Substitutions in a minibinder against a winged helix-turn-helix regulator

Target, a winged helix-turn-helix transcriptional regulator from Spartinivicinus: MHKEDLGMSLVQFAALLTIAREEGQGITEVKDRLGLPKATGTRTITALTERAGPGKEGYGLVDVRFDPMDARRKGLYLNEAGKEFVAKYVNMI

Starting binder, 91 residues: SEEEEELADELEEKIETMGGKIEKEISKIPNKKGRKIFRKFLRRGIRYLKRKIKRIRRGKNKNLKPLQAFAGAFLSNLLDLLQLKARRLNQ

This is the structural model for those sequences.
Amino acid sequence: MHKEDLGMSLVQFAALLTIAREEGQGITEVKDRLGLPKATGTRTITALTERAGPGKEGYGLVDVRFDPMDARRKGLYLNEAGKEFVAKYVNMI
Amino acid sequence: SEEEEELADELEEKIETMGGKIEKEISKIPNKKGRKIFRKFLRRGIRYLKRKIKRIRRGKNKNLKPLQAFAGAFLSNLLDLLQLKARRLNQ
């Protein structure tokens, strides 16, 4: 999937920027900041990870990582591809 | 409702103000491909927001609060991203 072309949806792009601004947020926090319903929020954020669903690749820009001090807490982080994606657009600025 | 109409007016004003600021920052991007991409997302975002506001004014949608949240996240995060490069260059 070519990341240079912003083929991602408007909502997916907004979610990516929200995560990039403050990494470590949970899925619920990002969903709430975007004003998204639970199901839509989950689908939007999952599409940014390596798997958007069964047999379907996501954009591969975001990782879900568990808090080492509390395994029940999950945080959203830009992975290496995500950092590169954001850096590419920042460098165009 | 009159309250919803007033809030819709406030949101439209914020969209116009923030949209103008974002367009100015996009125009400063030296890369033609970058300007095209960011303009595309800005215009799609504005079109989406305006369409939702129109539905609220017609009484077909009562969810102004989620729309305000999305608008804030989209517009402010986009502007912050564009201004981050400008701030670095001023140092």

The site is a largely hydrophobic surface running from target Leu6, Leu10, Phe13 and Ala14 to Tyr89 and Ile93, bordered by Thr18, Arg21 and a stretch from Asp32 to Gly35. The binder meets it mainly with helices 2 and 3. All structures and binding effects here are model predictions, not experimental findings. Each candidate is built on the current lead, initially the starting binder, and compared with it.

1. F38K and F70Y replace binder Phe38, which packs on target Tyr89 and Ile93, and Phe70, which lies against target Leu10, Val11, Ala14 and Leu34. Carrying both, the binder is predicted to attach far less firmly. No reliable pose emerges. A charge and a hydroxyl probably suit these greasy patches poorly, though either could be responsible.

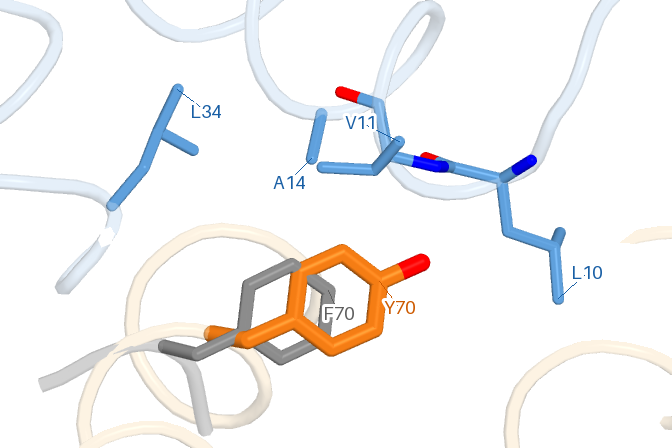
F70Y beside target Leu10, Val11, Ala14 and Leu34, with the old side chain gray, the new one orange and target residues blue. Only one of the repeated predictions is pictured each time, with dashes for its possible hydrogen bonds; the text goes by what most predictions agree on, which may be fewer bonds.

2. A69P and S76V alter helix 3, where Ala69 grazes target Asp32 to Gly35 and Ser76 grazes target Arg21. The pair is expected to weaken binding. Pro69 packs on target Gly35, but binder Pro66 loses that contact and Val76 finds no steady partner. Proline may disturb the helix here.

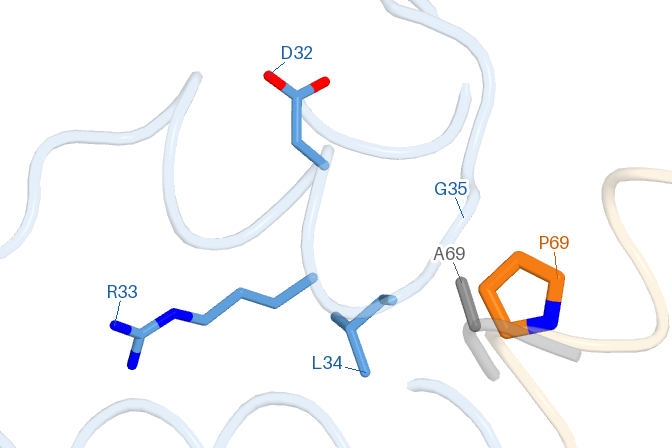
A69P beside target Asp32, Arg33, Leu34 and Gly35.

3. I37F changes a helix 2 residue that packs on target Leu6 and Tyr89. The model treats it as affinity-enhancing, and it becomes the current lead. Phe37 keeps Tyr89 and trades Leu6 for target Asp5 and Phe13. Binder Pro30 gains target Ile93 as Leu82 loses it, and binder Phe74 gains Phe13. The larger ring probably fills the space between the target's aromatics better.

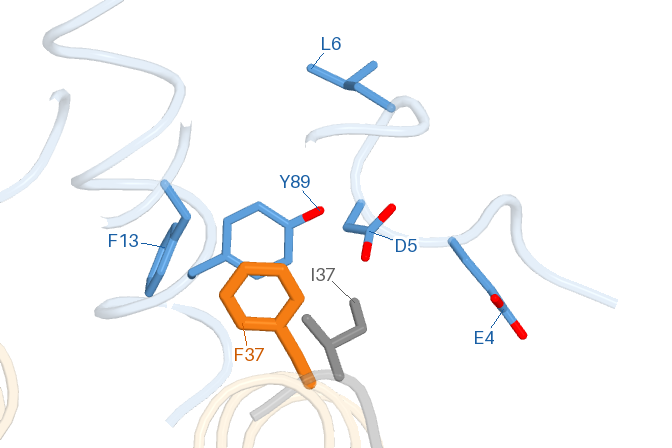
I37F among target Asp5, Leu6, Phe13 and Tyr89.

4. F41M, P66N, F70I and S76G come together. Phe41 rests on target Leu10 and Phe13, Pro66 on Gly35, and Phe70 on the patch around Val11, while Ser76 skims Arg21. The predicted attachment is much less firm, with no dependable placement. Losing the Phe70 ring and putting flexible glycine into a helix are both plausible causes.

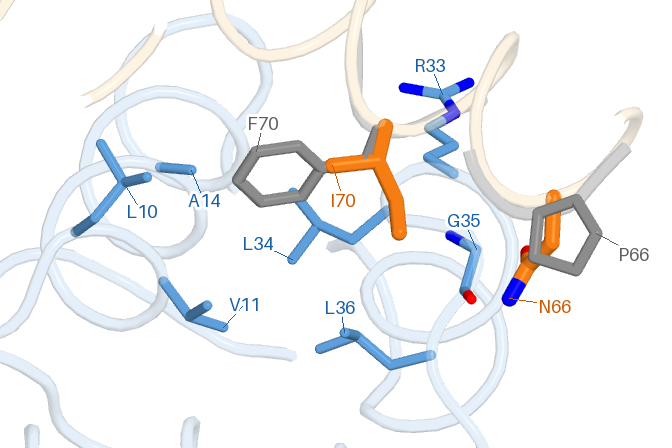
F70I and P66N laid onto the earlier design's pose, near target Leu10, Val11, Ala14, Leu34 and Gly35.

5. P30V and K85L replace loop residue Pro30, on target Ile93, and helix 4 residue Lys85, on target Val90 and Ile93. They are expected to weaken binding greatly. Leu85 keeps both partners, Val30 only brushes target Met92 and Ile93, and binder Leu81 loses Val90. These modest shifts hardly explain the drop, though proline may have been holding the loop in shape.

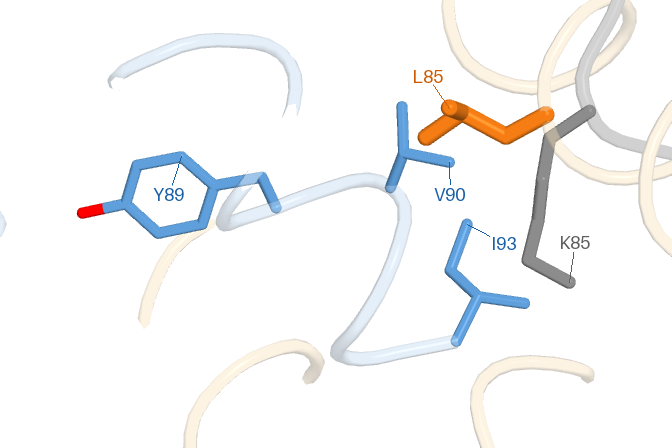
K85L beside target Tyr89, Val90 and Ile93.

6. P30D and N77E change Pro30, on target Ile93, and Asn77, which hydrogen-bonds to target Thr18 and Arg21. The variant is computed to reduce affinity sharply, and its pose is uncertain. An acid near Arg21 is chemically reasonable, but glutamate may be too long, or Asp30 may be unwelcome beside Ile93.

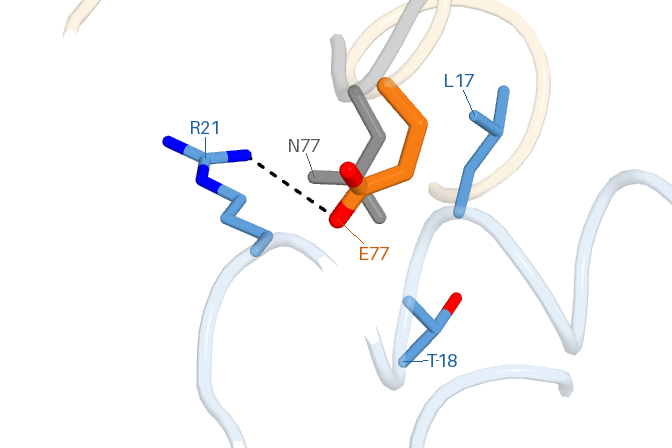
N77E beside target Leu17, Thr18 and Arg21.

7. G34M and L81F enlarge Gly34, which scarcely reaches target Met92, and Leu81, which packs on target Val90. With them, the binder is predicted to hold less firmly. Met34 meets target Tyr89, Phe81 moves to target Leu17 and Val86, and binder Ala73 gains target Leu34. The added packing does not account for the result; the bulk may simply fit awkwardly.

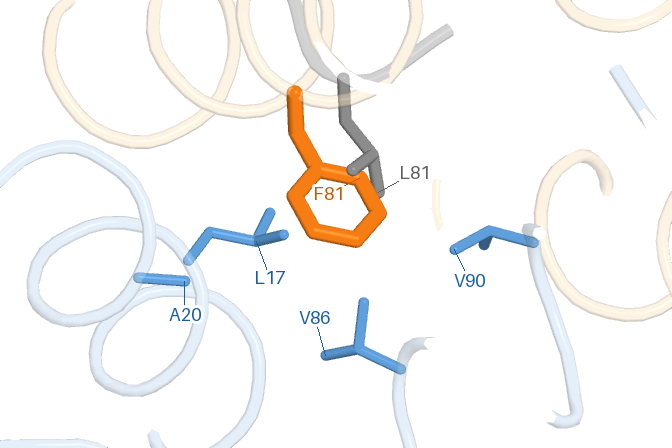
L81F among target Leu17, Ala20, Val86 and Val90.

8. I29L, F37M, P66A and L81A affect Ile29 on target Ile93, Phe37 on Asp5, Phe13 and Tyr89, Pro66 on Gly35, and Leu81 on Val90. The set is expected to weaken binding severely. The model cannot settle on a complex, perhaps because packing is thinned in several places at once.

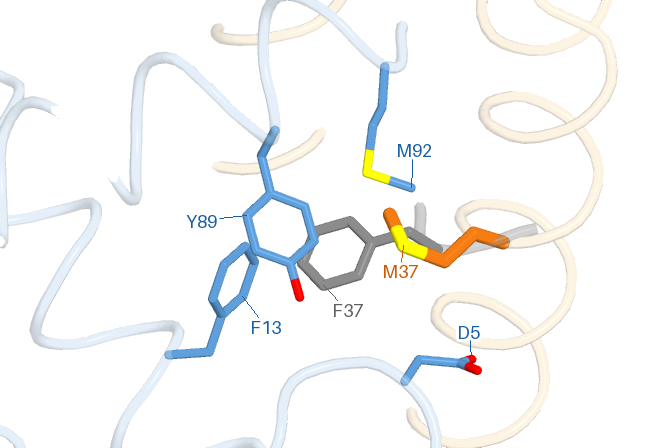
F37M among target Asp5, Phe13, Tyr89 and Met92.

9. F37R alone replaces the ring lying against target Asp5, Phe13 and Tyr89. It is strongly affinity-reducing in the prediction, leaving no trustworthy pose. Arginine could in principle pair with Asp5, but the surroundings are mostly nonpolar and probably penalize a partly buried charge.

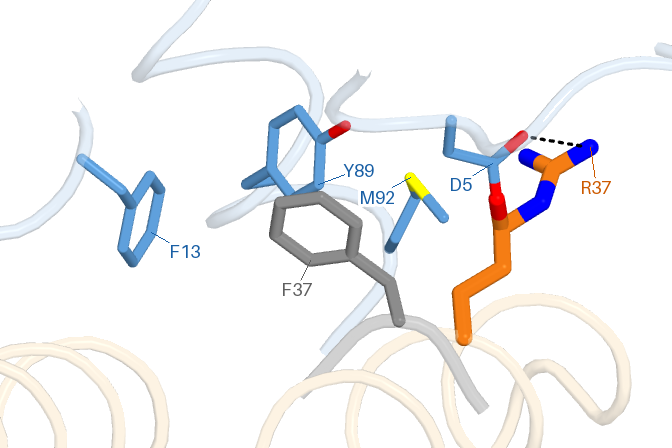
F37R among target Asp5, Phe13, Tyr89 and Met92.

10. A69K and N77D change Ala69, just touching target Asp32 to Gly35, and Asn77, hydrogen-bonded to target Thr18 and Arg21. Carrying these, the binder is predicted to attach more firmly, and both enter the current lead. Lys69 packs on Gly35. Asp77 keeps the Thr18 bond, packs on target Leu17 and forms salt bridges with target Arg21 and Arg33, while binder Arg44 bonds to the backbone of target Met8. A short acid between arginines is the likeliest explanation, although neither substitution is tested alone.

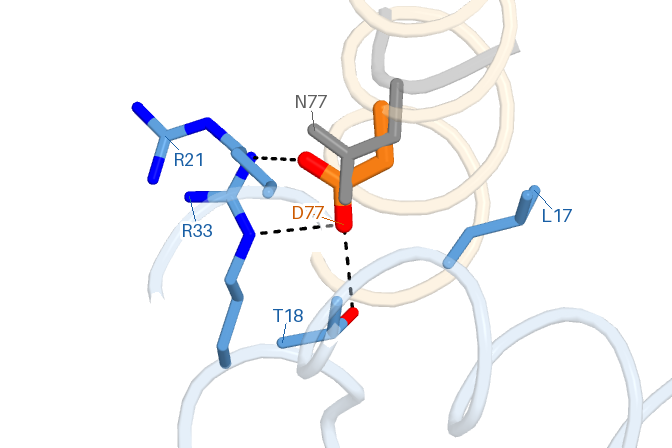
N77D among target Leu17, Thr18, Arg21 and Arg33.

11. F38M and F74P remove Phe38 from target Phe13 and Tyr89, and Phe74 from target Leu10, Phe13 and Ala14. Binding is expected to be far weaker, and no convincing arrangement is found. Two central rings disappear, and proline probably distorts helix 3 as well.

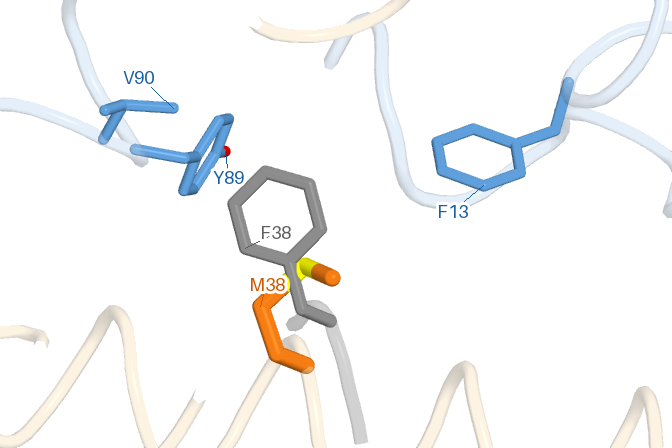
F38M laid onto the earlier design's pose, near target Phe13, Tyr89 and Val90.

12. K85A shortens a side chain that now packs on target Val90. It is roughly affinity-neutral in the model, and the current lead stands. Ala85 still meets Val90 and adds target Met92, while binder Arg44 loses its bond to target Met8. The lysine's length and charge appear dispensable.

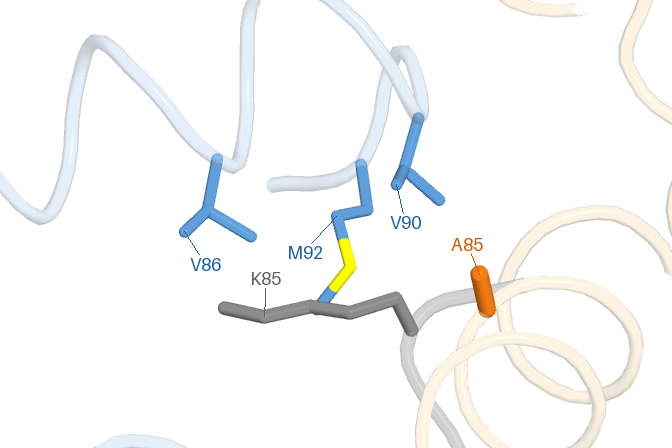
K85A beside target Val86, Val90 and Met92.

13. P30T and A73E replace Pro30, on target Ile93, and Ala73, on target Arg33. The binder is predicted to grip less firmly. Glu73 forms a salt bridge with Arg33 and packs on target Leu34, but Thr30 has no lasting contact and the pose shifts, taking binder Phe37 and Phe38 off target Phe13. The new ion pair apparently cannot offset the altered loop or seating.

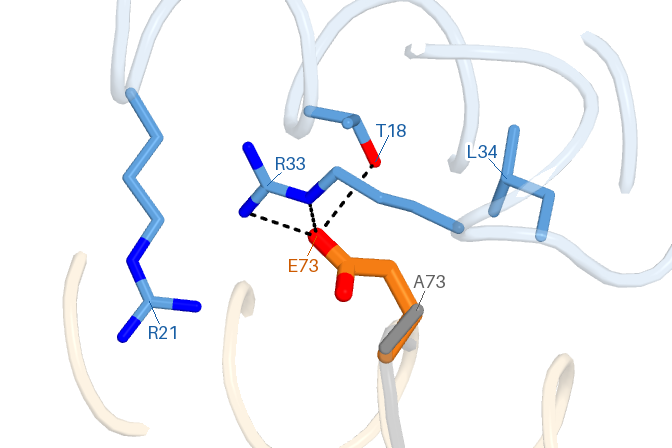
A73E among target Thr18, Arg21, Arg33 and Leu34.

14. G34W, F37L, A73V and L81I are combined. Gly34 grazes target Tyr89 and Met92, Phe37 packs on target Asp5, Phe13, Phe85 and Tyr89, Ala73 on Arg33, and Leu81 on Val86. They are expected to weaken binding drastically, and the complex is poorly defined. Crowding by tryptophan or loss of the Phe37 ring could each explain it.

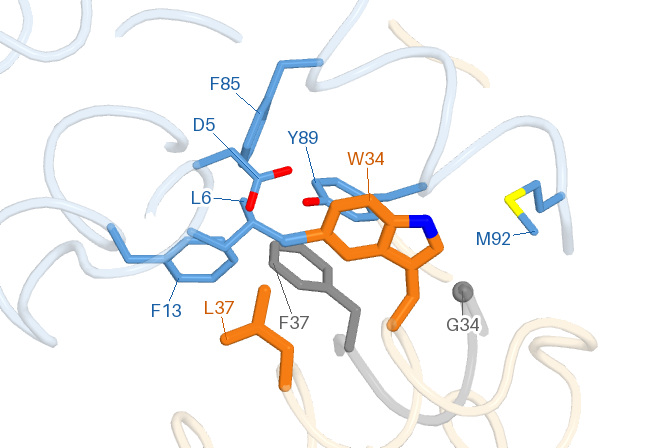
F37L and G34W near target Phe13, Phe85, Tyr89 and Met92.

15. N31S, F41Q, F74Y and S76T arrive together. Asn31 packs on target Met92 and shares a backbone hydrogen bond with it, Phe41 covers target Met8, Leu10 and Phe13, Phe74 covers Leu10, Phe13 and Ala14, and Ser76 hydrogen-bonds to Arg33. The variant is computed to enhance affinity and becomes the current lead. Tyr74 keeps its partners, Gln41 retains only Phe13, and Ser31 and Thr76 make only glancing contact. Binder Phe37 leaves target Phe13 and Phe85 for Leu6 and Met92, and Phe38 trades Phe13 for Ile93. This repacking may help, but the contacts do not clearly explain the gain or single out a substitution.

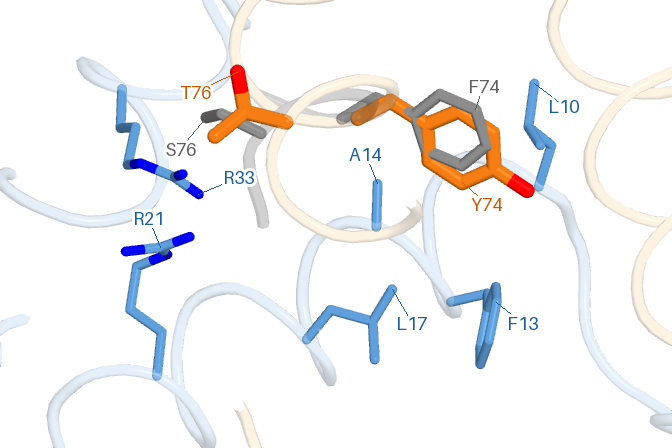
F74Y and S76T near target Leu10, Phe13, Ala14, Arg21 and Arg33.

16. I29D, F37L, F38W and P66M change Ile29 on target Ile93, Phe37 on Leu6, Tyr89 and Met92, Phe38 on Tyr89 and Ile93, and Pro66 on Gly35. Carrying them, the binder is predicted to attach much less firmly. Leu37 meets target Lys88 and Tyr89, Trp38 bonds to the Tyr89 backbone, and Met66 reaches target Pro37. Binder positions 29, 38 and 82 all lose Ile93, which probably outweighs the new contacts.

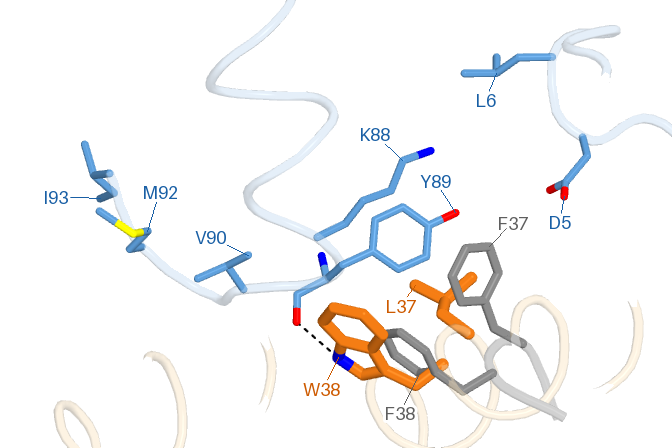
F37L and F38W near target Leu6, Lys88, Tyr89, Met92 and Ile93.

17. R44A and D80T replace Arg44, which bonds to the target Met8 backbone and packs on Leu10, and Asp80, salt-bridged to target Arg21. The pair is expected to weaken binding markedly. Ala44 only skims target His2 and Leu10, Thr80 has no stable partner, and binder Tyr48 loses target Val11. Removing polar anchors on both flanks is the probable cause.

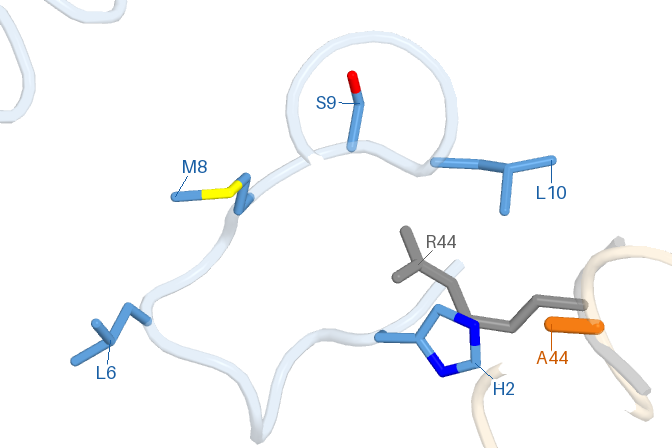
R44A beside target His2, Met8, Ser9 and Leu10.

18. Q41F and K69I change Gln41, on target Phe13, and Lys69, on target Gly35. The model finds the variant strongly affinity-reducing. Phe41 spreads over target Leu6, Leu10 and Phe13, and Ile69 stays on Gly35, but binder Arg44, Tyr48 and Pro66 lose their packing on target Leu10, Val11 and Gly35, respectively. The ring may displace its neighbors in this setting, though earlier leads carried it and Ile69 could equally be at fault.

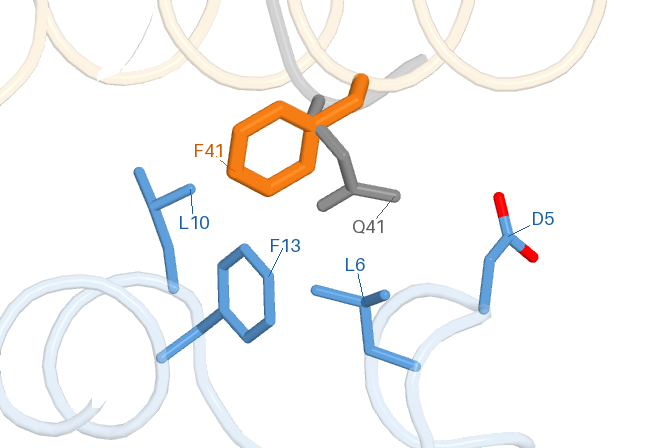
Q41F among target Asp5, Leu6, Leu10 and Phe13.

The best design overall is candidate 15, carrying N31S, I37F, F41Q, A69K, F74Y, S76T and N77D. It is predicted to bind far better than the starting binder, with a confidently modelled interface.

Final binder: SEEEEELADELEEKIETMGGKIEKEISKIPSKKGRKFFRKQLRRGIRYLKRKIKRIRRGKNKNLKPLQKFAGAYLTDLLDLLQLKARRLNQ

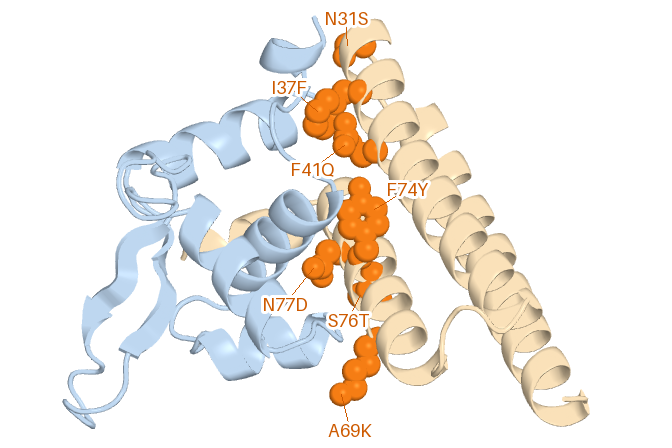
The final complex, with the target pale blue, the binder pale orange and side chains that differ from the start as orange spheres.

The predictions favor an aromatic core with charged flanks. Binder Phe37, the best-isolated improvement, joins Phe38 around target Tyr89, while Phe70 and Tyr74 cover target Leu10 and Ala14. Nonpolar side chains at binder 29, 38 and 82 enclose target Ile93. On one flank, aspartates at binder 77 and 80 suit target Arg21, with Asp77 also reaching Arg33. On the other, binder Arg44 bonds to the target Met8 backbone and Lys40 pairs with target Asp5. Binder position 41 accommodates glutamine, and position 85 tolerates alanine.

The predictions disfavor arginine at binder 37. Less certainly, since these changes come only in combination, they disfavor replacing Pro30, Phe38 or Phe70, adding proline within helix 3, enlarging Gly34 and removing the flanking charges. Extra hydrophobic contact or another salt bridge is no guarantee of better predicted binding when existing contacts shift to make room.